Side-chain substitutions in a minibinder against a ThsB TIR-like domain

The binder covered the exposed edge of the target's N-terminal beta strand, the helices beside it and part of the C-terminal helix. The target was a Thoeris ThsB TIR-like domain-containing protein from Gammaproteobacteria, and the binder had 86 residues. Every structure and outcome here was computed, so binding is a model's prediction and was never measured.

Target sequence: MKRIFISHNHRDSKTINLIKSIYCNPNHNLNFANKSLAAPIFNDHQHINRRPPTDSASKPVKQEISRLLNESDKLLVLIGPDTHSSLWVQWEINAFTSKHSSSNILMMRIPDNQTAGAPANARHLSIHNWDLKLLTQWVK

Starting binder: DEEIEITFRLSDENGEILFLRTVRITRSEFERAADIAENIDDEEEKEEALENMPVDDSFFVIMLILFSGLSSAAALSLLLRLQQRQ

This is the structural model for those sequences.
């Protein structure tokens, strides 16, 4: 079974707020029916984490993401306007490459963006424009 | 038909992790999801496609991921409709 970790930093605040309302509603069909292997991860303050990976409060989140990355075979990084400056995306790339070859990383821009740059620690890797045929072959 | 396990981590512009879920989907279902996503360019058609899916399966989560990578506005419209159905 192929295991794929998808890292995405999303900027649209309306979409983000809607996802937060789903995430916080235990009776929402997406919350019940799509029960994943991992429960929602809270920081040391029992809240959804807003702290960077360098903050000690982020430790439970880093431990869980590290476990999931270590169990994954491949990493997909969705590249949007803010991805290049995302400390969590950069941390995840470093965590993945500590155990896996960078040849298992695909960086792909979201469809409406043809210019966004790579995270600082991954500028040596190729970025692809949105291409579902490539993505479908890559997950095989 | 082999399964693929997908873990999706979504964060906002402030670094808040909003969504961390693991789902399983068959290769055939992933290919179907990708084919639907590739052949739907119209935002209204994307909304209809998501609206007609079972809300509570891995296929819906995969389509949400693929449409969110394609268009935030379409995904938002569908998430708002799904929220109202609850």
């Amino acid at each position: 079974m192929k295991r794929i970790f998808i890292s995405h930093n999303h900027r649209d605040s309306k979409t983000i707020n809607l996802i937060k309302s789903i995430y916080c509603n235990p009776n929402h069909n997406l919350n019940f029916a799509n029960k994943s292997l991992a429960a929602p991860i809270f920081n040391d303050h029992q809240h959804i984490n807003r702290r960077p990976p360098t903050d000690s409060a982020s430790k439970p989140v880093k431990q869980e993401i590290s476990r999931l990355l270590n169990e994954s075979d491949k990493l997909l990084v969705l590249i949007g306007p803010d991805t290049h400056s995302s400390l969590w995306v950069q941390w995840e790339i470093n965590a993945f490459t500590s155990k896996h070859s960078s040849s298992n990383i695909l960086m792909m821009r979201i469809p409406d963006n043809q210019t966004a740059g790579a995270p600082a620690n991954a500028r040596h890797l190729s970025i692809h424009n949105w291409d579902l045929k490539l993505l479908t072959q890559w997950v095989k | 038909d082999e399964e693929i396990e997908i873990t999706f981590r979504l964060s906002d512009e402030n670094g808040e992790i909003l969504f961390l879920r693991t789902v399983r989907i068959t290769r055939s279902e992933f290919e179907r999801a990708a084919d639907i996503a590739e052949n739907i360019d119209d935002e209204e058609e994307k909304e209809e496609a998501l609206e007609n899916m079972p809300v509570d399966d891995s296929f819906f989560v995969i389509m949400l991921i693929l449409f969110s990578g394609l268009s935030s506005a379409a995904a938002l419209s569908l998430l708002l409709r799904l929220q109202q159905r609850q």

Each candidate was made from, and compared with, the working design, meaning the best so far. Substitutions were always in the binder, and three-letter names refer to the target unless marked as the binder's.

The first candidate changed phenylalanine 30 to alanine, glutamate 38 to arginine and leucine 80 to tyrosine. The phenylalanine had rested on Thr136 and Val139, the glutamate grazed Leu132, and the leucine had no regular partner. The modelled interaction got weaker. The binder shifted, and alanine reached neither of the ring's partners, so lost nonpolar contact was a plausible cause.

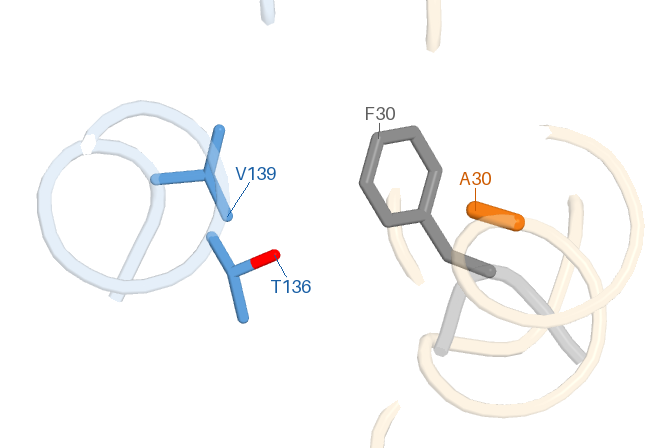
Phenylalanine 30 to alanine near Thr136 and Val139, with the old side chain gray, the new one orange and target residues blue. Throughout, dashed lines are the polar contacts of just the one model drawn; the description keeps to bonds found in a majority of the models.

Next came isoleucine 4 to threonine, serine 11 to asparagine and phenylalanine 19 to methionine. The isoleucine had touched Val139, the serine's backbone paired with His8 and His10, and the phenylalanine brushed Tyr23. This weakened the modelled interaction. Asparagine kept the pairing, but threonine left Val139 for Lys2 and Ile4, perhaps giving up a useful hydrophobic contact.

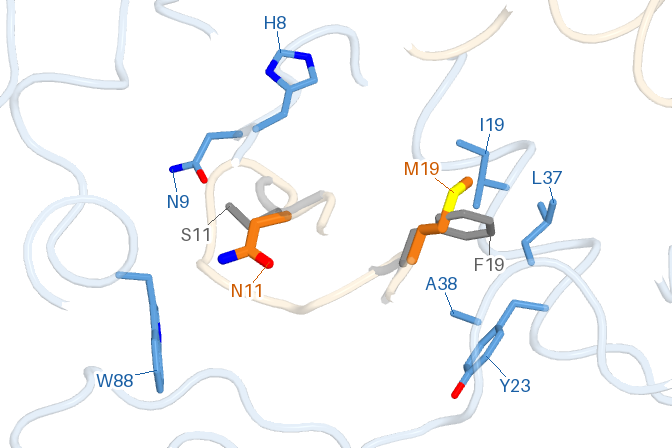
Serine 11 to asparagine and phenylalanine 19 to methionine, with His8, Asn9, Tyr23 and Leu37.

Aspartate 57 to glutamate was paired with leucine 66 to valine. The aspartate had no lasting contact, and the leucine skimmed Trp130, Leu132 and Leu135. The modelled interaction held level. Glutamate reached Phe32 and valine still grazed Trp130, both conservative changes at apparently peripheral sites.

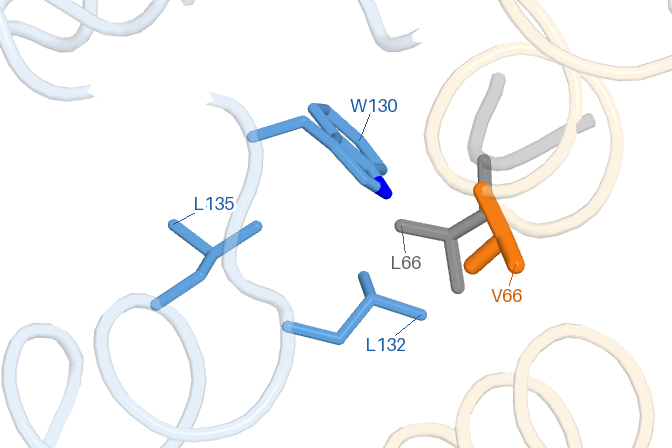
Leucine 66 to valine beside Trp130, Leu132 and Leu135.

Another candidate combined aspartate 12 to histidine, glutamate 16 to aspartate and isoleucine 17 to lysine. Both acids had formed salt bridges with Lys20, the glutamate also with Arg50, while the isoleucine lightly touched Asn49, Val61 and Ile65. The modelled interaction came out weaker. The pose moved, the Lys20 bridges disappeared, and the new lysine lay against Arg50, probably a poor match for this basic patch.

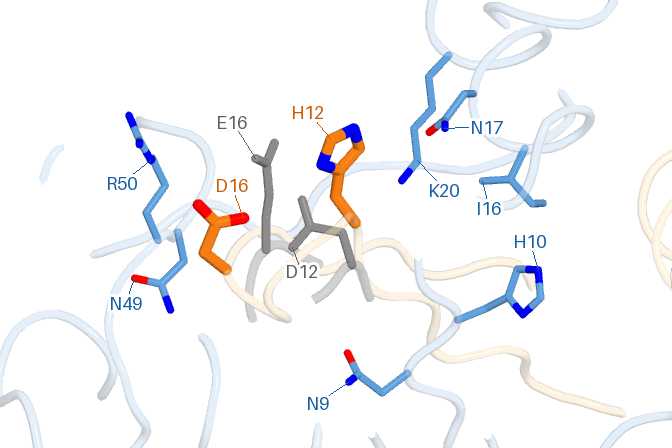
Glutamate 16 to aspartate and aspartate 12 to histidine near Lys20 and Arg50.

Glutamate 5 to aspartate and leucine 79 to glutamine altered a salt bridge to Arg3 and a contact with Ile19, respectively. Little changed in the modelled interaction. Both contacts were lost, but aspartate kept the backbone hydrogen bonds to Lys2 and Ile4, which may have mattered more.

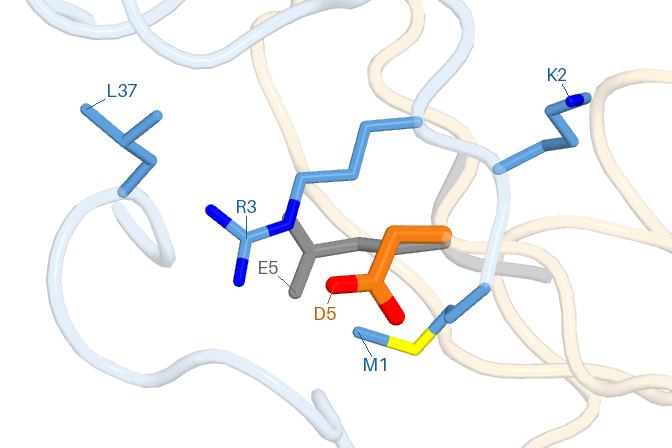
Glutamate 5 to aspartate beside Met1, Lys2 and Arg3.

Then came glutamate 13 to serine, leucine 18 to isoleucine and leucine 70 to methionine. The glutamate had skirted Asn9, His10 and Arg11, leucine 18 lay on Ile16 and Lys20, and leucine 70 had no steady partner. The modelled interaction got stronger, and this became the working design. Isoleucine kept its predecessor's partners, methionine reached Pro111, and the binder's first strand gained hydrogen bonds to His8 and Asn9. The added packing and the closer pairing could each have helped.

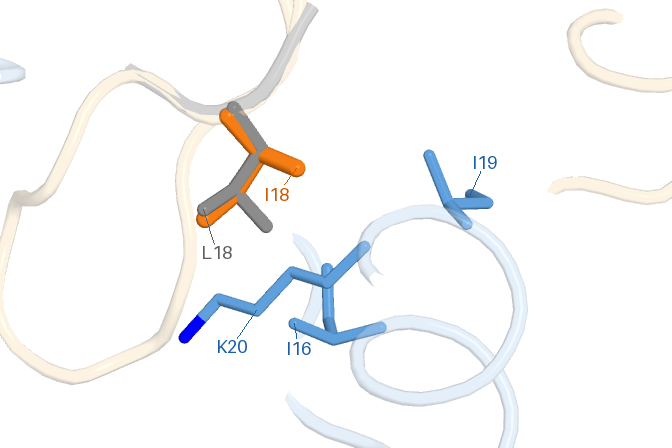
Leucine 18 to isoleucine with Ile16, Ile19 and Lys20.

Leucine 20 to glutamine came with glutamate 31 to asparagine. The leucine had nestled against Ile41 and Leu68, and the glutamate against Thr136. A weaker modelled interaction followed. Glutamine lost Leu68, asparagine hardly reached Thr136, and nearby backbone bonds to Leu37 and Asn49 went. A polar amide probably suited the greasy site poorly.

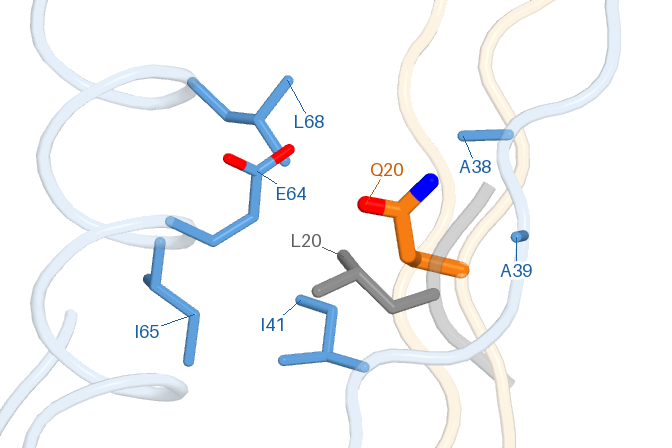
Leucine 20 to glutamine near Ile41, Ile65 and Leu68.

The next candidate changed arginine 21 to methionine and aspartate 57 to methionine. In the working design, the arginine hydrogen-bonded to Tyr23 and the Ala38 backbone, and the aspartate to the backbone of Asn31 and Phe32. The modelled interaction weakened. Neither methionine held a firm contact, likely because neither could replace those polar bonds.

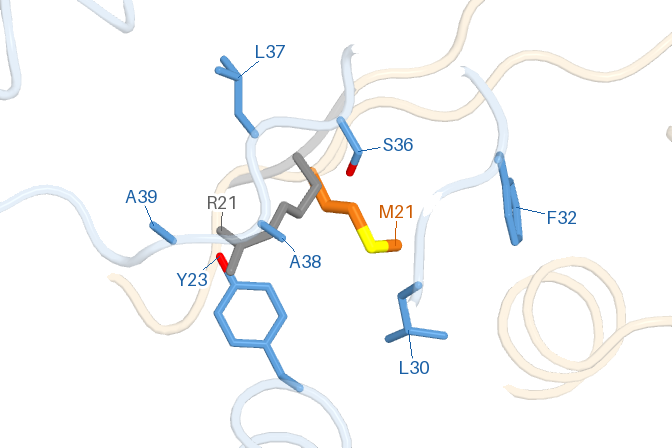
Arginine 21 to methionine near Tyr23, Phe32, Leu37 and Ala38.

Phenylalanine 19 to leucine and phenylalanine 67 to isoleucine replaced one ring lying on Phe32 and another with no regular target contact. The modelled interaction strengthened, and both were carried forward. Neither new side chain consistently touched the target, so direct contacts did not explain the gain, although hydrogen bonds to His10 and His28 appeared elsewhere.

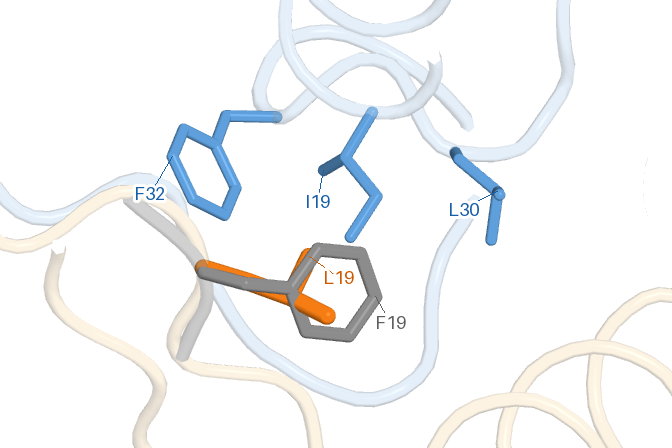
Phenylalanine 19 to leucine with Ile19, Leu30 and Phe32.

Arginine 9 to leucine was tried with arginine 21 to glutamate. Arginine 9 had touched Phe5, bridged to Glu92 and hydrogen-bonded to Ser7 and Asn9, while arginine 21 now only brushed Ser36, Leu37 and Ala38. The result was a stronger modelled interaction and a new working design. Leucine gave up the polar side-chain contacts but kept Phe5 and the backbone pairing. Glutamate hydrogen-bonded to Tyr23 and leaned on Phe32, which may have outweighed those losses, though neither substitution was tested alone.

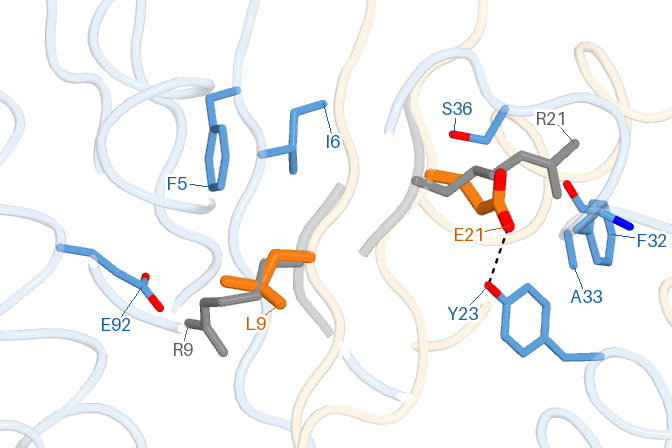
Arginine 9 to leucine and arginine 21 to glutamate, with Phe5, Tyr23, Phe32 and Glu92.

Glutamate 21 to leucine, aspartate 57 to valine and leucine 64 to phenylalanine came together. The glutamate had bonded to Tyr23, the aspartate touched Leu30 and Phe32, and the leucine met Ile19. The modelled interaction got much weaker. Positions 21 and 57 lost their hold, and the ring lay against Leu78 and Trp130 instead of Ile19. Lost polar groups and added bulk were both plausible causes.

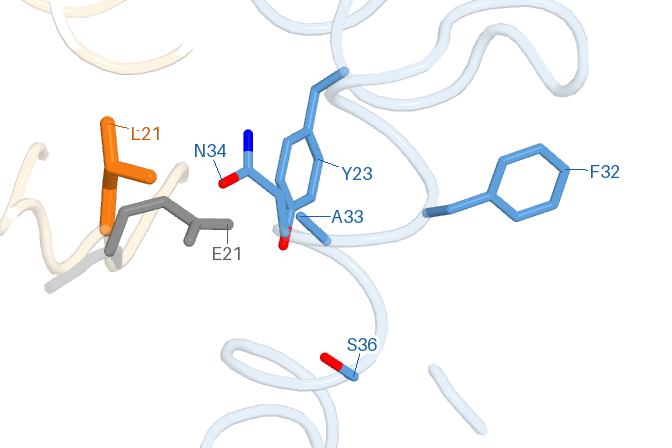
Glutamate 21 to leucine near Tyr23 and Phe32.

Isoleucine 4 to leucine and leucine 64 to histidine changed side chains that had rested on Ile4 and Val139, and on Ile19, respectively. The modelled interaction fell sharply. The new leucine made only glancing contacts and histidine no steady ones, suggesting that these sites depended on shape as well as hydrophobicity.

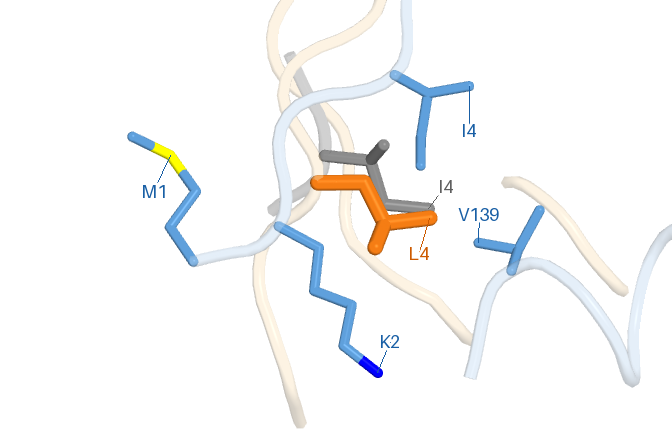
Isoleucine 4 to leucine among Met1, Lys2, Ile4 and Val139.

Leucine 10 to arginine was combined with leucine 66 to methionine. Leucine 10 had sat among His8, His10, Ile16 and Ile19, whereas leucine 66 only grazed the Trp130 region. This left the modelled interaction far weaker. Methionine engaged Trp130 and Leu132, but arginine scarcely reached His8, the binder shifted, and its Leu9 lost backbone pairing. A long, charged side chain probably could not fit the largely nonpolar pocket.

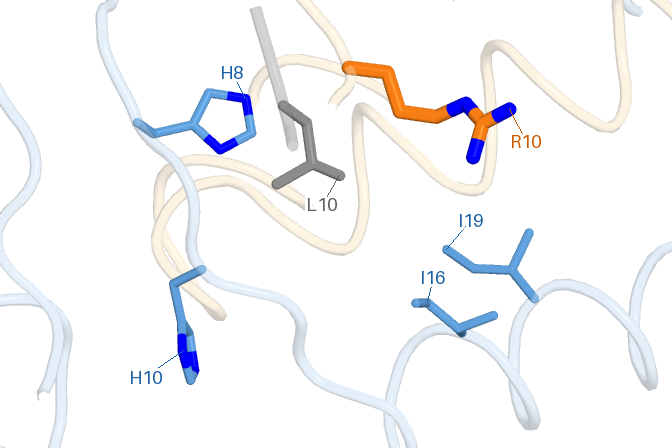
Leucine 10 to arginine with His8, His10, Ile16 and Ile19.

A further candidate carried isoleucine 4 to glutamate and serine 71 to aspartate. The isoleucine had contacted Ile4 and Val139, and the serine hydrogen-bonded to Asp112. The modelled interaction was much weaker, and the binder could not be placed reliably. With no trustworthy contacts to read, a charge in a hydrophobic site and repulsion from Asp112 remained guesses.

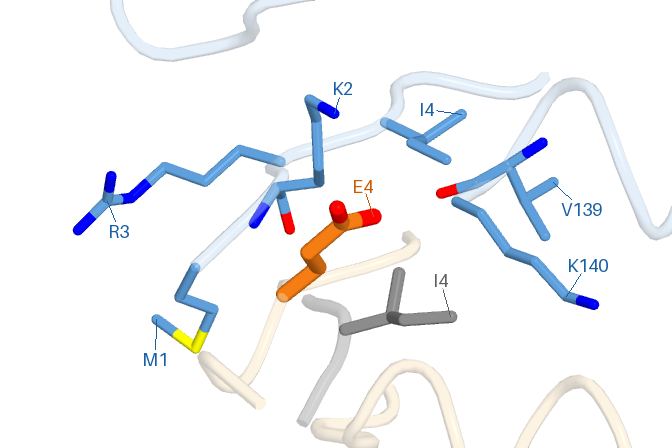
Isoleucine 4 to glutamate, overlaid on the earlier design's pose, near Ile4, Val139 and Lys140.

Threonine 22 to isoleucine, aspartate 57 to isoleucine and glutamine 86 to tyrosine followed. The aspartate had lain against Leu30 and Phe32, the threonine grazed Leu37 and Leu68, and the glutamine grazed Asn29 and Leu30. The modelled interaction lost strength. Positions 22 and 86 picked up Lys35 and Asn31, but position 57 let go, as it had with methionine and valine, hinting at a preference for an acid there.

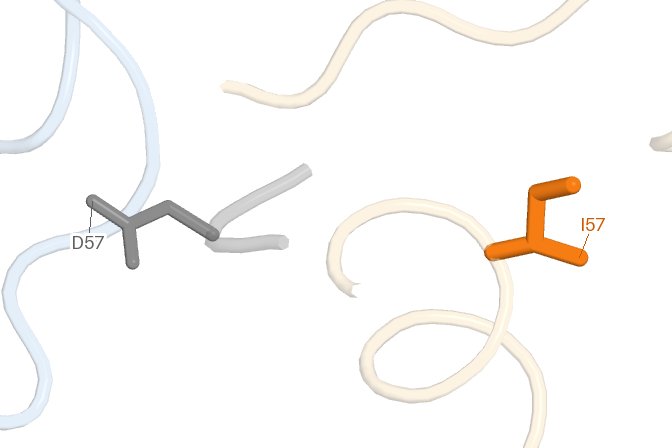
Aspartate 57 to isoleucine, with the old binder overlaid on the new pose and no target residue near enough to draw.

Asparagine 14 to glutamine accompanied glutamate 38 to phenylalanine. The asparagine had brushed Arg50, and the glutamate rested on Leu132. The modelled interaction weakened markedly. The ring touched both Trp130 and Leu132, while glutamine had no steady partner and the binder's Met70 left Pro111. These changes did not clearly account for so large a drop.

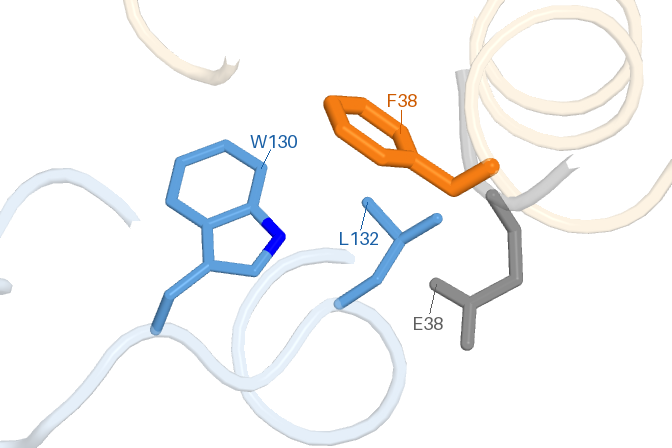
Glutamate 38 to phenylalanine beside Trp130 and Leu132.

Phenylalanine 8 to tyrosine was paired with leucine 19 to phenylalanine. The former had lain on Ile6 and His8, the latter on Tyr23. The modelled interaction stayed about the same, so the working design stood. Tyrosine added a hydrogen bond to His8, and the restored phenylalanine touched Ile19, Tyr23 and Phe32. Both sites seemed to tolerate these rings without profiting from the extra contacts.

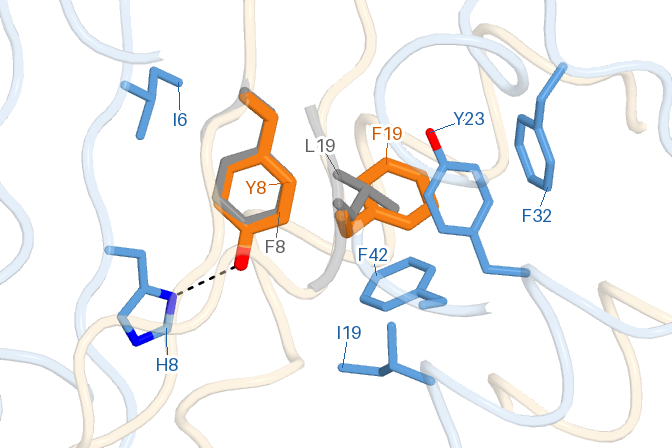
Phenylalanine 8 to tyrosine and leucine 19 to phenylalanine, with Ile6, His8, Ile19, Tyr23 and Phe32.

Glutamate 5 to glutamine, isoleucine 6 to leucine and phenylalanine 8 to methionine all fell in the binder's first strand. The glutamate had bridged to Arg3, the other two touched Ile6, and the ring also met His8. A much weaker modelled interaction resulted. The bridge and the ring's His8 contact vanished, while leucine touched Ile4 and Ile6. Since the bridge had been lost harmlessly before, altered packing seemed the likelier cause.

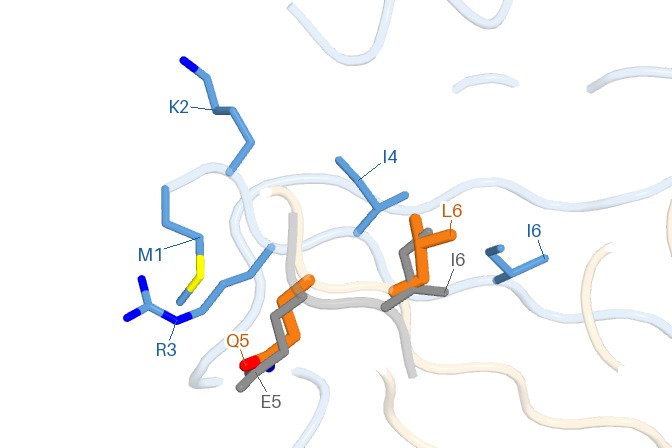
Glutamate 5 to glutamine and isoleucine 6 to leucine, with Arg3, Ile4 and Ile6.

Serine 11 to leucine came with leucine 64 to tyrosine. The serine had paired with His8 and His10 and hydrogen-bonded to Asn9, and the leucine touched Ile19. The modelled interaction got far weaker. Backbone pairing survived, but the serine's Asn9 bond did not. Tyrosine still met Ile19, yet the binder's Phe60 lost Ile22, possibly through crowding.

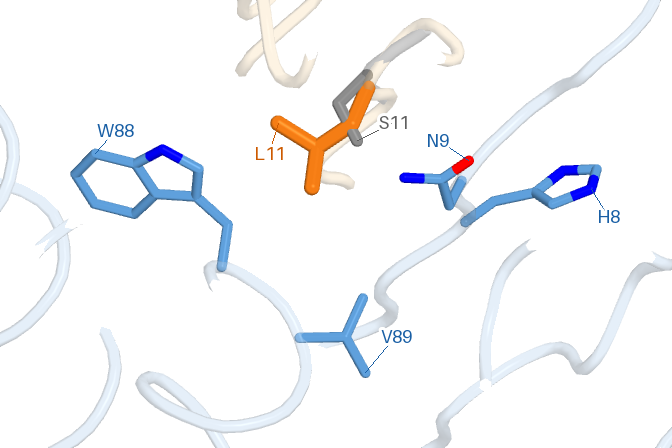
Serine 11 to leucine near His8, Asn9, Trp88 and Val89.

The best design was the one that introduced leucine 9 and glutamate 21, while retaining serine 13, isoleucine 18, leucine 19, isoleucine 67 and methionine 70. Its modelled interaction was far stronger than the starting binder's, and its interface was predicted with confidence.

Final binder: DEEIEITFLLSDSNGEIILLETVRITRSEFERAADIAENIDDEEEKEEALENMPVDDSFFVIMLILISGMSSAAALSLLLRLQQRQ

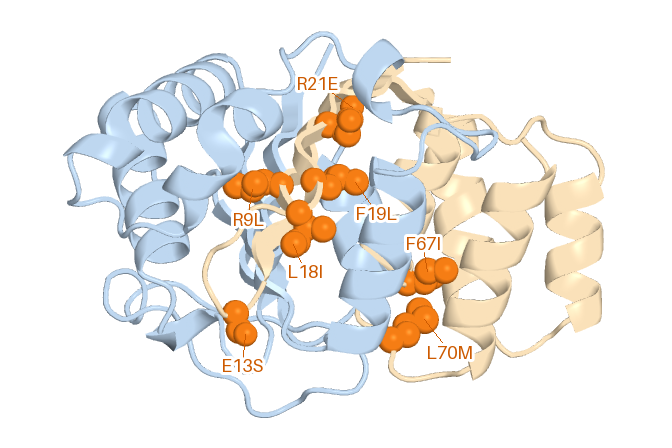
The whole final complex, with the target pale blue, the binder pale orange and side chains that differ from the start as orange spheres.

Overall, the predictions favored a binder strand, from about position 5 to 13, paired through its backbone with the target from Lys2 to His10. Its side chains worked best as isoleucine at 4 and 6, an aromatic at 8, leucine at 10 and a small serine at 11. Around it, they favored the binder's Leu20 on target Leu68, its Phe30 on the C-terminal helix and its Leu64 on target Ile19. Useful polar partners appeared to be the binder's Glu16 for target Lys20, its Glu21 for Tyr23, an acid at 57 near Phe32, and its Ser71 for Asp112.

The predictions disfavored charges at binder positions 4 and 10, rings at 64, and nonpolar replacements at 21 and 57, while the salt bridges to Arg3 and Glu92 looked dispensable. Because substitutions always came in groups, each of these preferences remained an inference.